User: An arginine sits on a strand of this target, beside a stretch of leucine and isoleucine side chains. The protein is a CpXC domain-containing protein from Bacteroidota, possibly just one domain of it, and the binder is a 70-residue minibinder.

Target: MERDFYCPFCHGQLFINERIIFSTQNEKGQRGLVLLTPDLGDYRALKHPSYKIEEGEHIDFFCPICHKNLIVERGDKKLTRIMMMETGEEYEVLFSQMAGERSTYVIGDQSFHAFGEDAEEYTNFWGVTPSY

Starting binder: NIAERVYDQKNVARQIISAAMLYLSGEEEDLRAARRILRRLRRRFPREFREYIEKNSDDQDFRRAASLLN

Computed backbone of the complex, before any changes:
């Protein structure tokens, strides 16, 4: 895998042992780690079995290094934003903070890609005119 | 030297995170590896180790990983 992932604030590496690692908080106020796969559009998550996350729940995602909340709000959507480096190019990766929602967006200088069955089309959701 | 301390703080945090990931696997060999990492960090970088653990004391996974040293 030639991808790397890092925090947009502290630039600390989030990609460790083939997983993207986040500190999280569920709606009950419980804090725990959630590990995601690096494969875009793959929503498998690893966490301790006693850490309960229910579908439809809003989950806060934090950098485990600098502890910043990684939230970005676009319209009424709450997304997590991290940086990705792939083949020497930098991308923003955004995914929904709603548990069970399958939407991932990868944004480069001259590119936009959406993954997952819940993802919206570029112009309808973002309202951003690409310069491609 | 300030640059060395900042580098050590980030390096210690990354290794504690790696140890917590090993803890999450649940495998006995990985738990032993996590304990070795945490013991070494506490010995070699005691201030940075303590600061990180205290900062994350409300996280159940970091609390569980740190308890490996007991």
């Amino acid at each position: 895998m030639e991808r790397d992932f890092y925090c947009p604030f502290c630039h600390g590496q989030l990609f460790i042992n083939e997983r993207i690692i986040f500190s999280t908080q569920n709606e009950k106020g419980q804090r725990g780690l959630v590990l995601l796969t690096p494969d875009l559009g793959d929503y498998r998550a690893l966490k301790h079995p006693s850490y309960k996350i229910e579908e439809g729940e809003h989950i806060d995602f934090f950098c485990p290094i600098c502890h910043k909340n990684l939230i970005v709000e676009r319209g009424d959507k709450k997304l997590t934003r991290i940086m990705m480096m792939e083949t020497g190019e930098e991308y923003e990766v955004l995914f929904s903070q709603m548990a069970g929602e399958r939407s991932t967006y990868v944004i480069g200088d001259q590119s936009f890609h959406a993954f997952g069955e819940d993802a919206e089309e570029y112009t309808n959701f973002w309202g951003v005119t690409p310069s491609y | 030297n300030i640059a060395e301390r900042v580098y050590d703080q980030k390096n210690v945090a990354r290794q504690i995170i790696s140890a917590a990931m090993l803890y999450l696997s649940g495998e006995e060999e990985d738990l032993r590896a996590a304990r070795r990492i945490l013991r070494r960090l506490r010995r070699r970088f005691p201030r940075e180790f303590r600061e990180y653990i205290e900062k994350n004391s409300d996280d159940q996974d970091f609390r569980r990983a740190a308890s490996l040293l007991n």

How do they meet?

Advisor: Every structure and binding effect here is computed, not measured. The arginine is target Arg31, and binder loop residues 58 to 62 run along it and on to target Leu33. The binder's first helix lays Ile17, Met21 and Leu24 on a hydrophobic patch including target Ile16, Ile21 and Leu35, while its third helix meets target Pro64 and His67.

User: What happens if the binder takes Asp8 to Asn, Met21 to Gln and Gln60 to Ile?

Advisor: Predicted affinity is much lower, and the variant cannot be placed reliably on the target. Met21 had covered target Ile16, Arg19, Ile21 and Leu35, so a polar replacement may contribute, but the mutations cannot be separated. The starting design remains the incumbent.

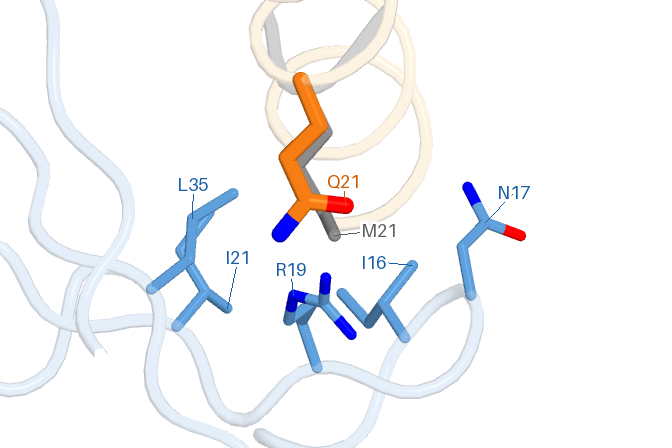
Met21 to Gln, overlaid on the earlier pose near target Ile16, Ile21 and Leu35, with the old side chain gray, the new orange and target residues blue. The close-ups each come from a single predicted structure, whose polar contacts are dashed; the text goes by what most predictions agree on, which may be fewer bonds.

User: What about Asp59 to Asn, Gln60 to Ile and Arg64 to Phe?

Advisor: This variant outperforms the start by a wide margin in silico and becomes the incumbent. Binder Ile60 keeps the backbone hydrogen bond to target Arg31 and adds packing against target His48 and Ser50. Asn59 rests on target Arg31 and Gly32 as Asp did, while Phe64 gives up the arginine's contacts with His48 and Ser50. Isoleucine may fill that spot better, though no mutation can take sole credit.

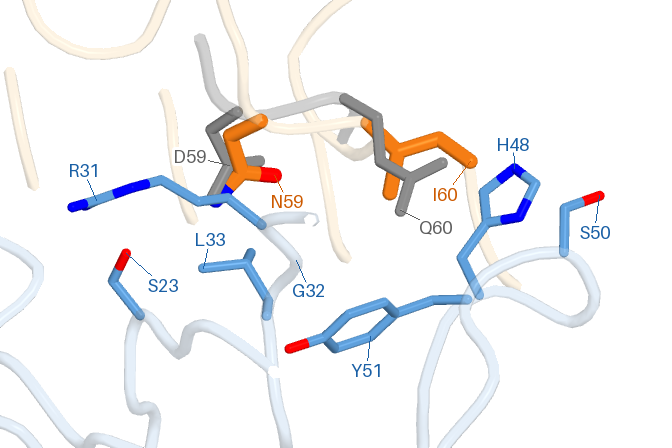
Gln60 to Ile and Asp59 to Asn beside target Arg31, His48 and Ser50.

User: Lys55 to Met, Asp58 to Ala and Phe62 to Trp?

Advisor: Predicted affinity falls sharply, with no dependable pose. The mutations remove binder Asp58's salt bridge to target Arg31 and alter the side chains lying on target His67 and Leu33. Which matters most is unclear.

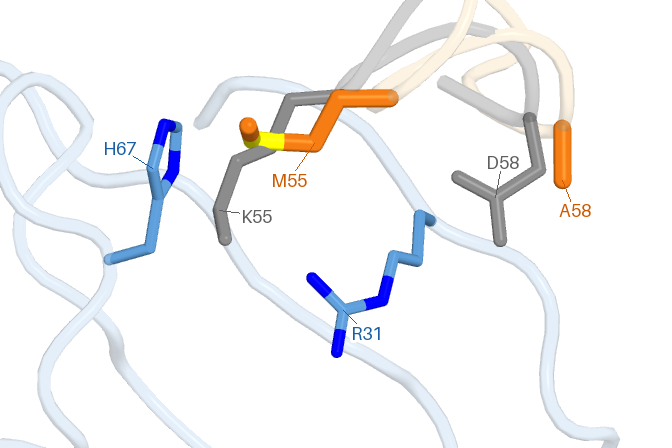
Lys55 to Met and Asp58 to Ala near target His67 and Arg31.

User: And Asp58 to Lys with Asp61 to Trp?

Advisor: It underperforms badly in silico, and its position on the target is uncertain. Lysine would bring positive charge toward target Arg31, and tryptophan may be too bulky where binder Asp61 hydrogen-bonds to the backbone of target Leu33.

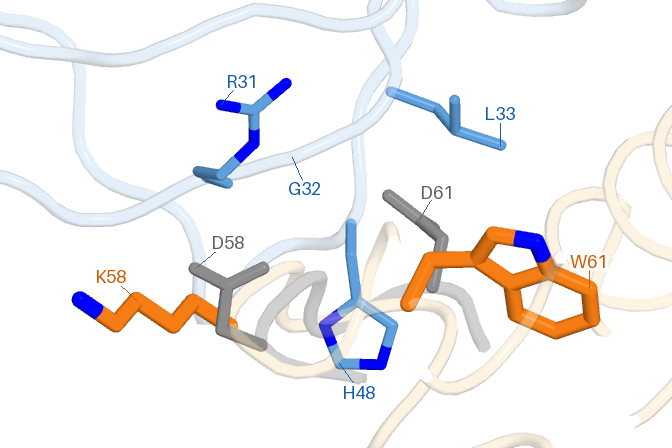
Asp61 to Trp and Asp58 to Lys near target Leu33 and Arg31.

User: How do Lys55 to Leu, Ile60 to Met and Asp61 to Glu fare?

Advisor: Predicted affinity is far lower. Binder Leu55 still touches target His67, and Glu61 keeps the bond to target Leu33, but Met60 trades target His48 for Tyr51. The first helix also loses some packing around target Cys10 and Ile65. Perhaps longer loop side chains shift the binder's seating.

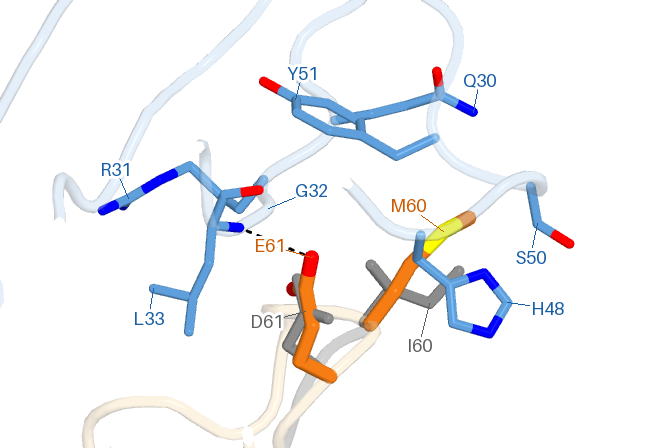
Ile60 to Met and Asp61 to Glu among target Leu33, His48 and Tyr51.

User: Tyr23 to Glu and Lys55 to Arg?

Advisor: Predicted affinity is higher, making this the new incumbent. Binder Arg55 lies against target His67 as the lysine did, and position 23 has no lasting contact before or after. Binder Leu24 gains target Leu35, while Ala13 leaves target Ile65. A flat guanidinium group may suit the histidine ring, but the contacts do not settle the cause.

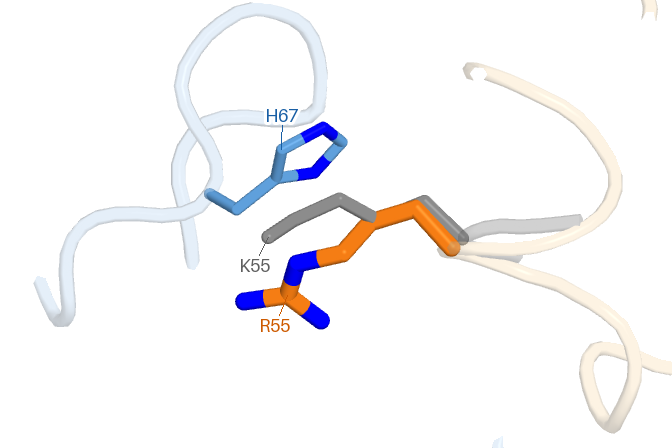
Lys55 to Arg beside target His67.

User: What do Lys10 to Met, Met21 to Gln and Glu28 to Pro do?

Advisor: They underperform the incumbent in silico. Binder Met10 stays on target Ile65 but cannot make the lysine's hydrogen bond to the target Cys10 backbone. Gln21 gives up packing on target Ile16, Arg19 and Ile21 for hydrogen bonds to Asn17 and the nearby backbone. Position 28 stays out of the interface.

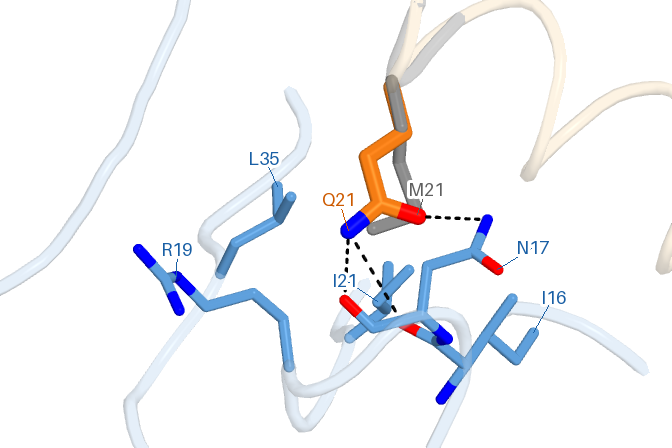
Mutation Met21 to Gln near target Ile16, Asn17 and Ile21.

User: Asn56 to Ser with Asp61 to Phe?

Advisor: Predicted affinity is much lower. Binder position 56 only grazes the target either way. Phe61 spreads over target Gly32, Leu33, Lys47 and His48 but loses the hydrogen bond to Leu33, and binder Leu24 comes off target Leu35. Broader packing apparently does not make up for these losses.

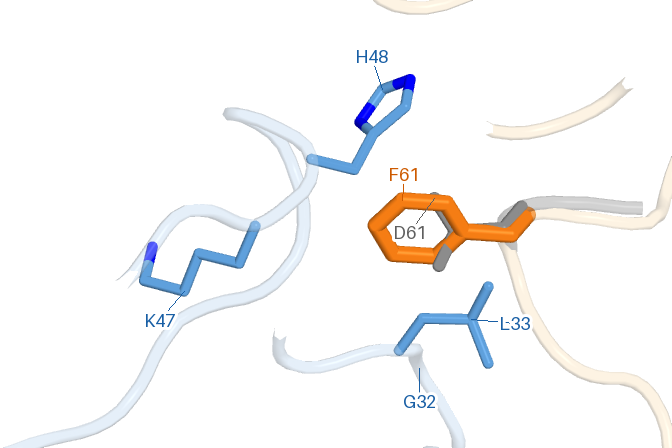
Asp61 to Phe among target Gly32, Leu33, Lys47 and His48.

User: Suppose the binder has Lys10 to Met, Ile16 to Thr and Met21 to Gln.

Advisor: The variant underperforms in silico. The bond to target Cys10 goes again, although binder Gln21 keeps most of the methionine's packing and hydrogen-bonds to target Asn17. Binder position 16 has no stable contact with either side chain.

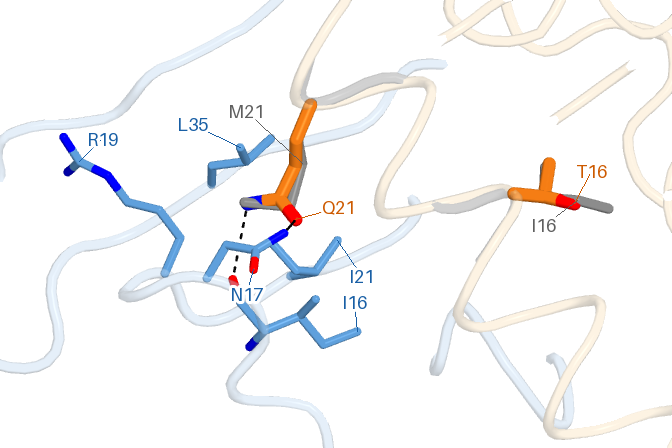
Met21 to Gln and Ile16 to Thr, with target Asn17, Ile21 and Leu35.

User: And Lys10 to Met, Asn11 to Tyr and Met21 to Gln?

Advisor: Here too, predicted affinity is lower. Binder Tyr11, like the asparagine, does not engage the target, and Met10 and Gln21 behave as in the previous variant. The recurring result points to that shared pair, without distinguishing between them.

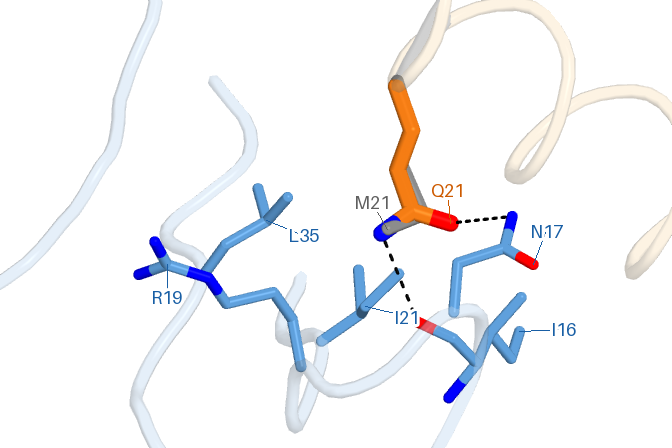
Met21 to Gln against target Ile16, Asn17 and Leu35.

User: What about Ala13 to Trp and Ile17 to Trp?

Advisor: The pair underperforms in silico. Binder Trp13 only brushes target Ile65, and Trp17 keeps target Ile21 and Pro64 while swapping Ile16 for Ile65. Binder Lys10 loses its contacts and Met21 leaves target Ile21, suggesting that the large rings displace the helix, despite new hydrogen bonds elsewhere.

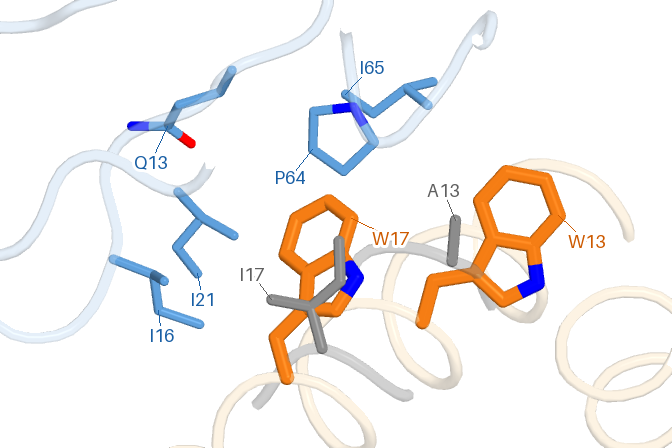
Ile17 to Trp and Ala13 to Trp near target Ile21, Pro64 and Ile65.

User: Ile16 to Thr, Met21 to Gln and Phe62 to Ile?

Advisor: Predicted affinity is lower. Binder Thr16 makes no lasting contact, and Gln21 again combines packing with a bond to target Asn17. Ile62 hardly reaches target Leu33, where the phenylalanine rested, so lost hydrophobic cover may be part of the cost.

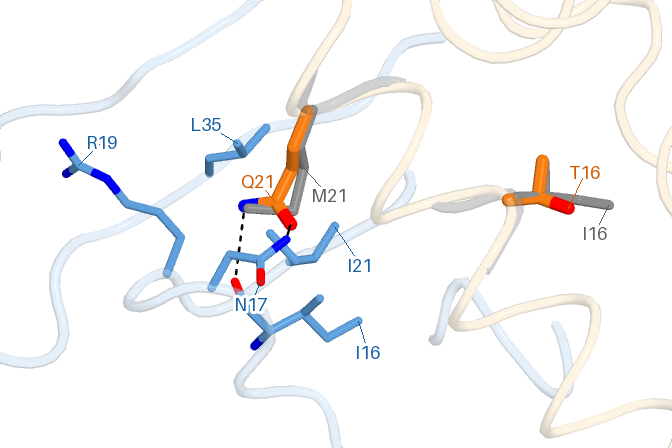
Met21 to Gln and Ile16 to Thr, shown with target Ile16, Asn17 and Arg19.

User: How about Ala13 to Ser and Ile60 to Pro?

Advisor: This one underperforms the incumbent in silico. Binder position 13 stays clear of the target, but Pro60 loses the backbone bond to target Arg31 and the packing on target His48 and Ser50. Proline has no amide hydrogen to donate and restricts the loop's shape, which probably explains this.

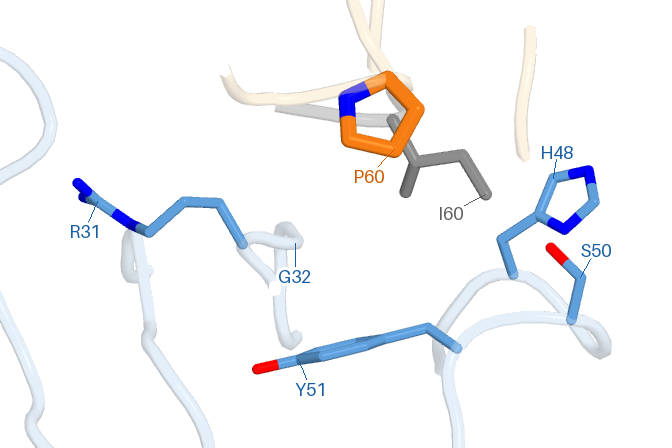
Ile60 to Pro near target Arg31, His48 and Ser50.

User: Lys10 to Asn, Leu24 to Ile and Asn59 to Arg?

Advisor: Predicted affinity is far lower. The short binder Asn10 loses the bond to target Cys10, and Ile24 keeps target Leu35 but exchanges His48 for Lys47. Arg59 puts a positive charge close to target Arg31, so repulsion is one plausible contributor.

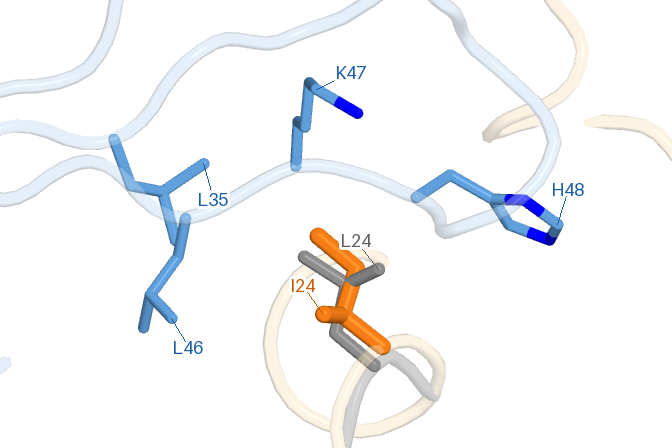
Leu24 to Ile near target Leu35, Lys47 and His48.

User: What comes of Arg14 to Val and Asp61 to Ser?

Advisor: Lower predicted affinity. Binder Arg14 had hydrogen-bonded to both the side chain and backbone of target Gln13; valine can do neither and only skims target Ile16 and Ile65. Ser61 preserves the bond and packing at target Leu33, making position 14 the likelier cause, though the lost aspartate charge could also matter.

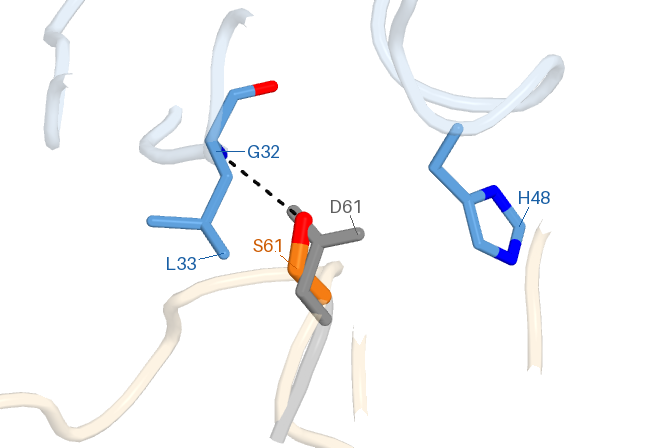
Asp61 to Ser beside target Gly32, Leu33 and His48.

User: Met21 to Gln, Asn59 to Asp and Ile60 to Gln?

Advisor: The variant underperforms heavily in silico, and no trustworthy pose emerges. It returns binder positions 59 and 60 to their starting residues while making position 21 polar. Removing hydrophobic side chains from both the loop and the helix may be too much at once.

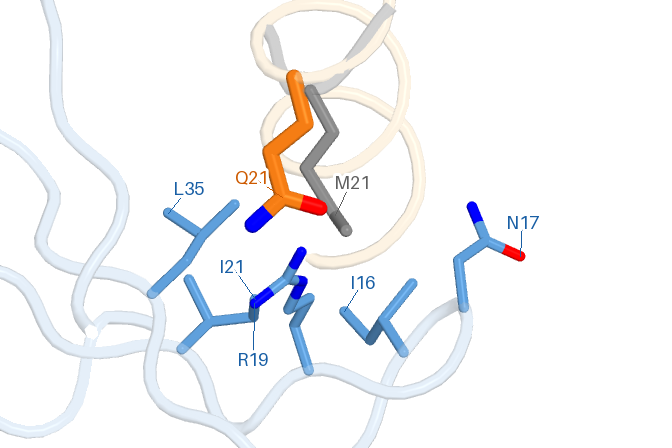
Met21 to Gln, overlaid on the earlier pose near target Ile16, Ile21 and Leu35.

User: And Lys10 to Tyr, Asn59 to Val and Ile60 to His?

Advisor: Predicted affinity drops steeply. Binder Tyr10 bonds to the backbone of target Gln13 instead of Cys10, and Val59 extends its packing to target Leu33. His60 keeps the Arg31 bond and gains one to target His48, but leaves Ser50. These reasonable-looking contacts do not explain so large a loss.

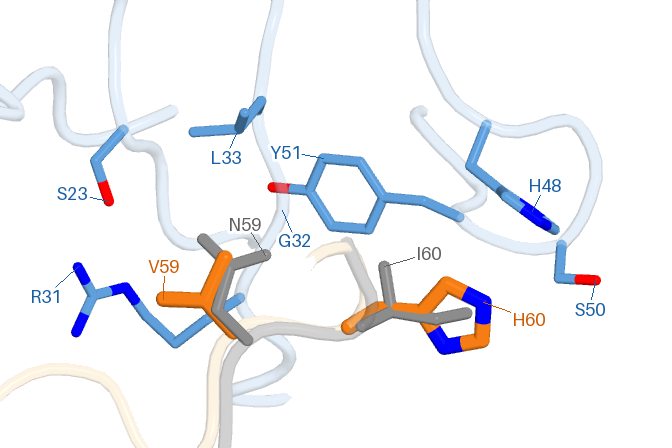
Ile60 to His and Asn59 to Val among target Arg31, Leu33 and His48.

User: Ser18 to Leu together with Met21 to Gln?

Advisor: Predicted affinity is essentially unchanged, and the incumbent stays. Binder Leu18 packs against target Ile16 and Asn17, where serine made only glancing contact with Ile16. Gln21 bonds to the backbone of both and keeps target Leu35, but leaves Arg19 and Ile21. Leucine may compensate for the methionine's lost packing, or glutamine may simply cost little here.

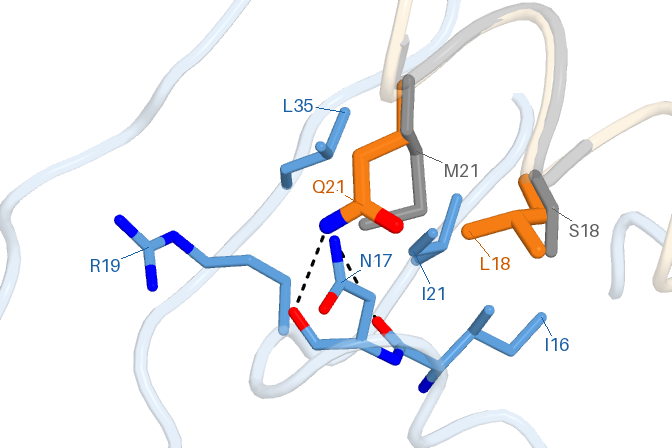
Met21 to Gln and Ser18 to Leu near target Ile16, Asn17 and Leu35.

User: Leu24 to Asn, Asp58 to Tyr and Ile60 to Phe?

Advisor: It underperforms by a large margin in silico. Binder Asn24 loses target Leu35 and scarcely meets His48, while Tyr58, like the aspartate, only brushes target Arg31. Phe60 keeps the isoleucine's contacts and adds target Gln30 and Tyr51. The lost leucine packing is a likely factor, although the ring may also fit poorly.

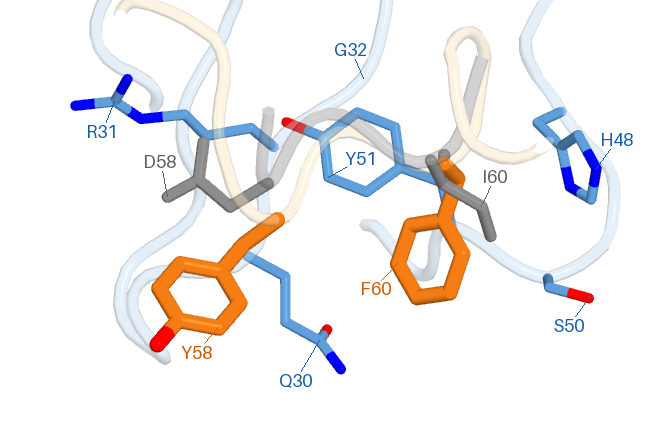
Ile60 to Phe and Asp58 to Tyr near target Arg31, His48 and Tyr51.

User: Which design is best overall?

Advisor: The incumbent carrying Tyr23 to Glu, Lys55 to Arg, Asp59 to Asn, Gln60 to Ile and Arg64 to Phe. Its predicted affinity is much higher than the start's, and its interface is modelled with confidence.

Final binder: NIAERVYDQKNVARQIISAAMLELSGEEEDLRAARRILRRLRRRFPREFREYIERNSDNIDFRFAASLLN

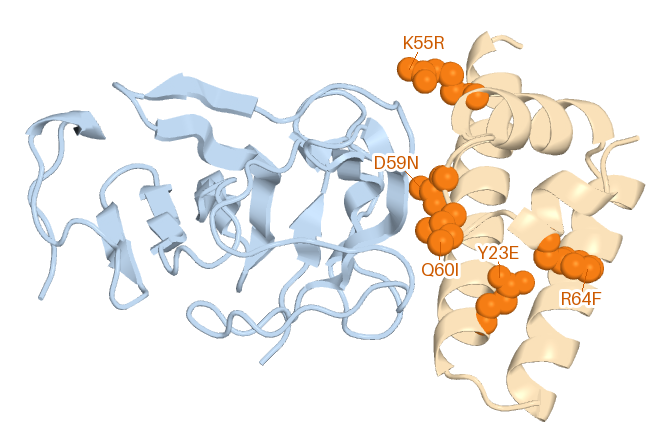
The final complex, with the target pale blue, the binder pale orange and side chains that differ from the start as orange spheres.

User: So what does this target want from a binder?

Advisor: On the binder's first helix, the predictions favor long, positive hydrogen-bond donors, Lys10 and Arg14, reaching target Cys10 and Gln13. They also favor medium-sized hydrophobic side chains, Ile17, Met21 and Leu24, across target Ile16, Ile21, Leu35 and Pro64. Glutamine at 21 holds level only alongside Leu18. On the third helix, binder Tyr52 bonds to the target Pro64 backbone and Arg55 rests on target His67.

In the loop, they favor neutral Asn59 against target Arg31, Ile60 bonding to that arginine's backbone while packing on target His48 and Ser50, and compact Asp61 and aromatic Phe62 at target Leu33.

They disfavor positive charge near target Arg31, proline at binder position 60, bulky rings at 13, 17 or 61, and a polar residue at 24. Because mutations come in groups, these single-position preferences remain inferences, and extra contacts alone do not ensure higher predicted affinity.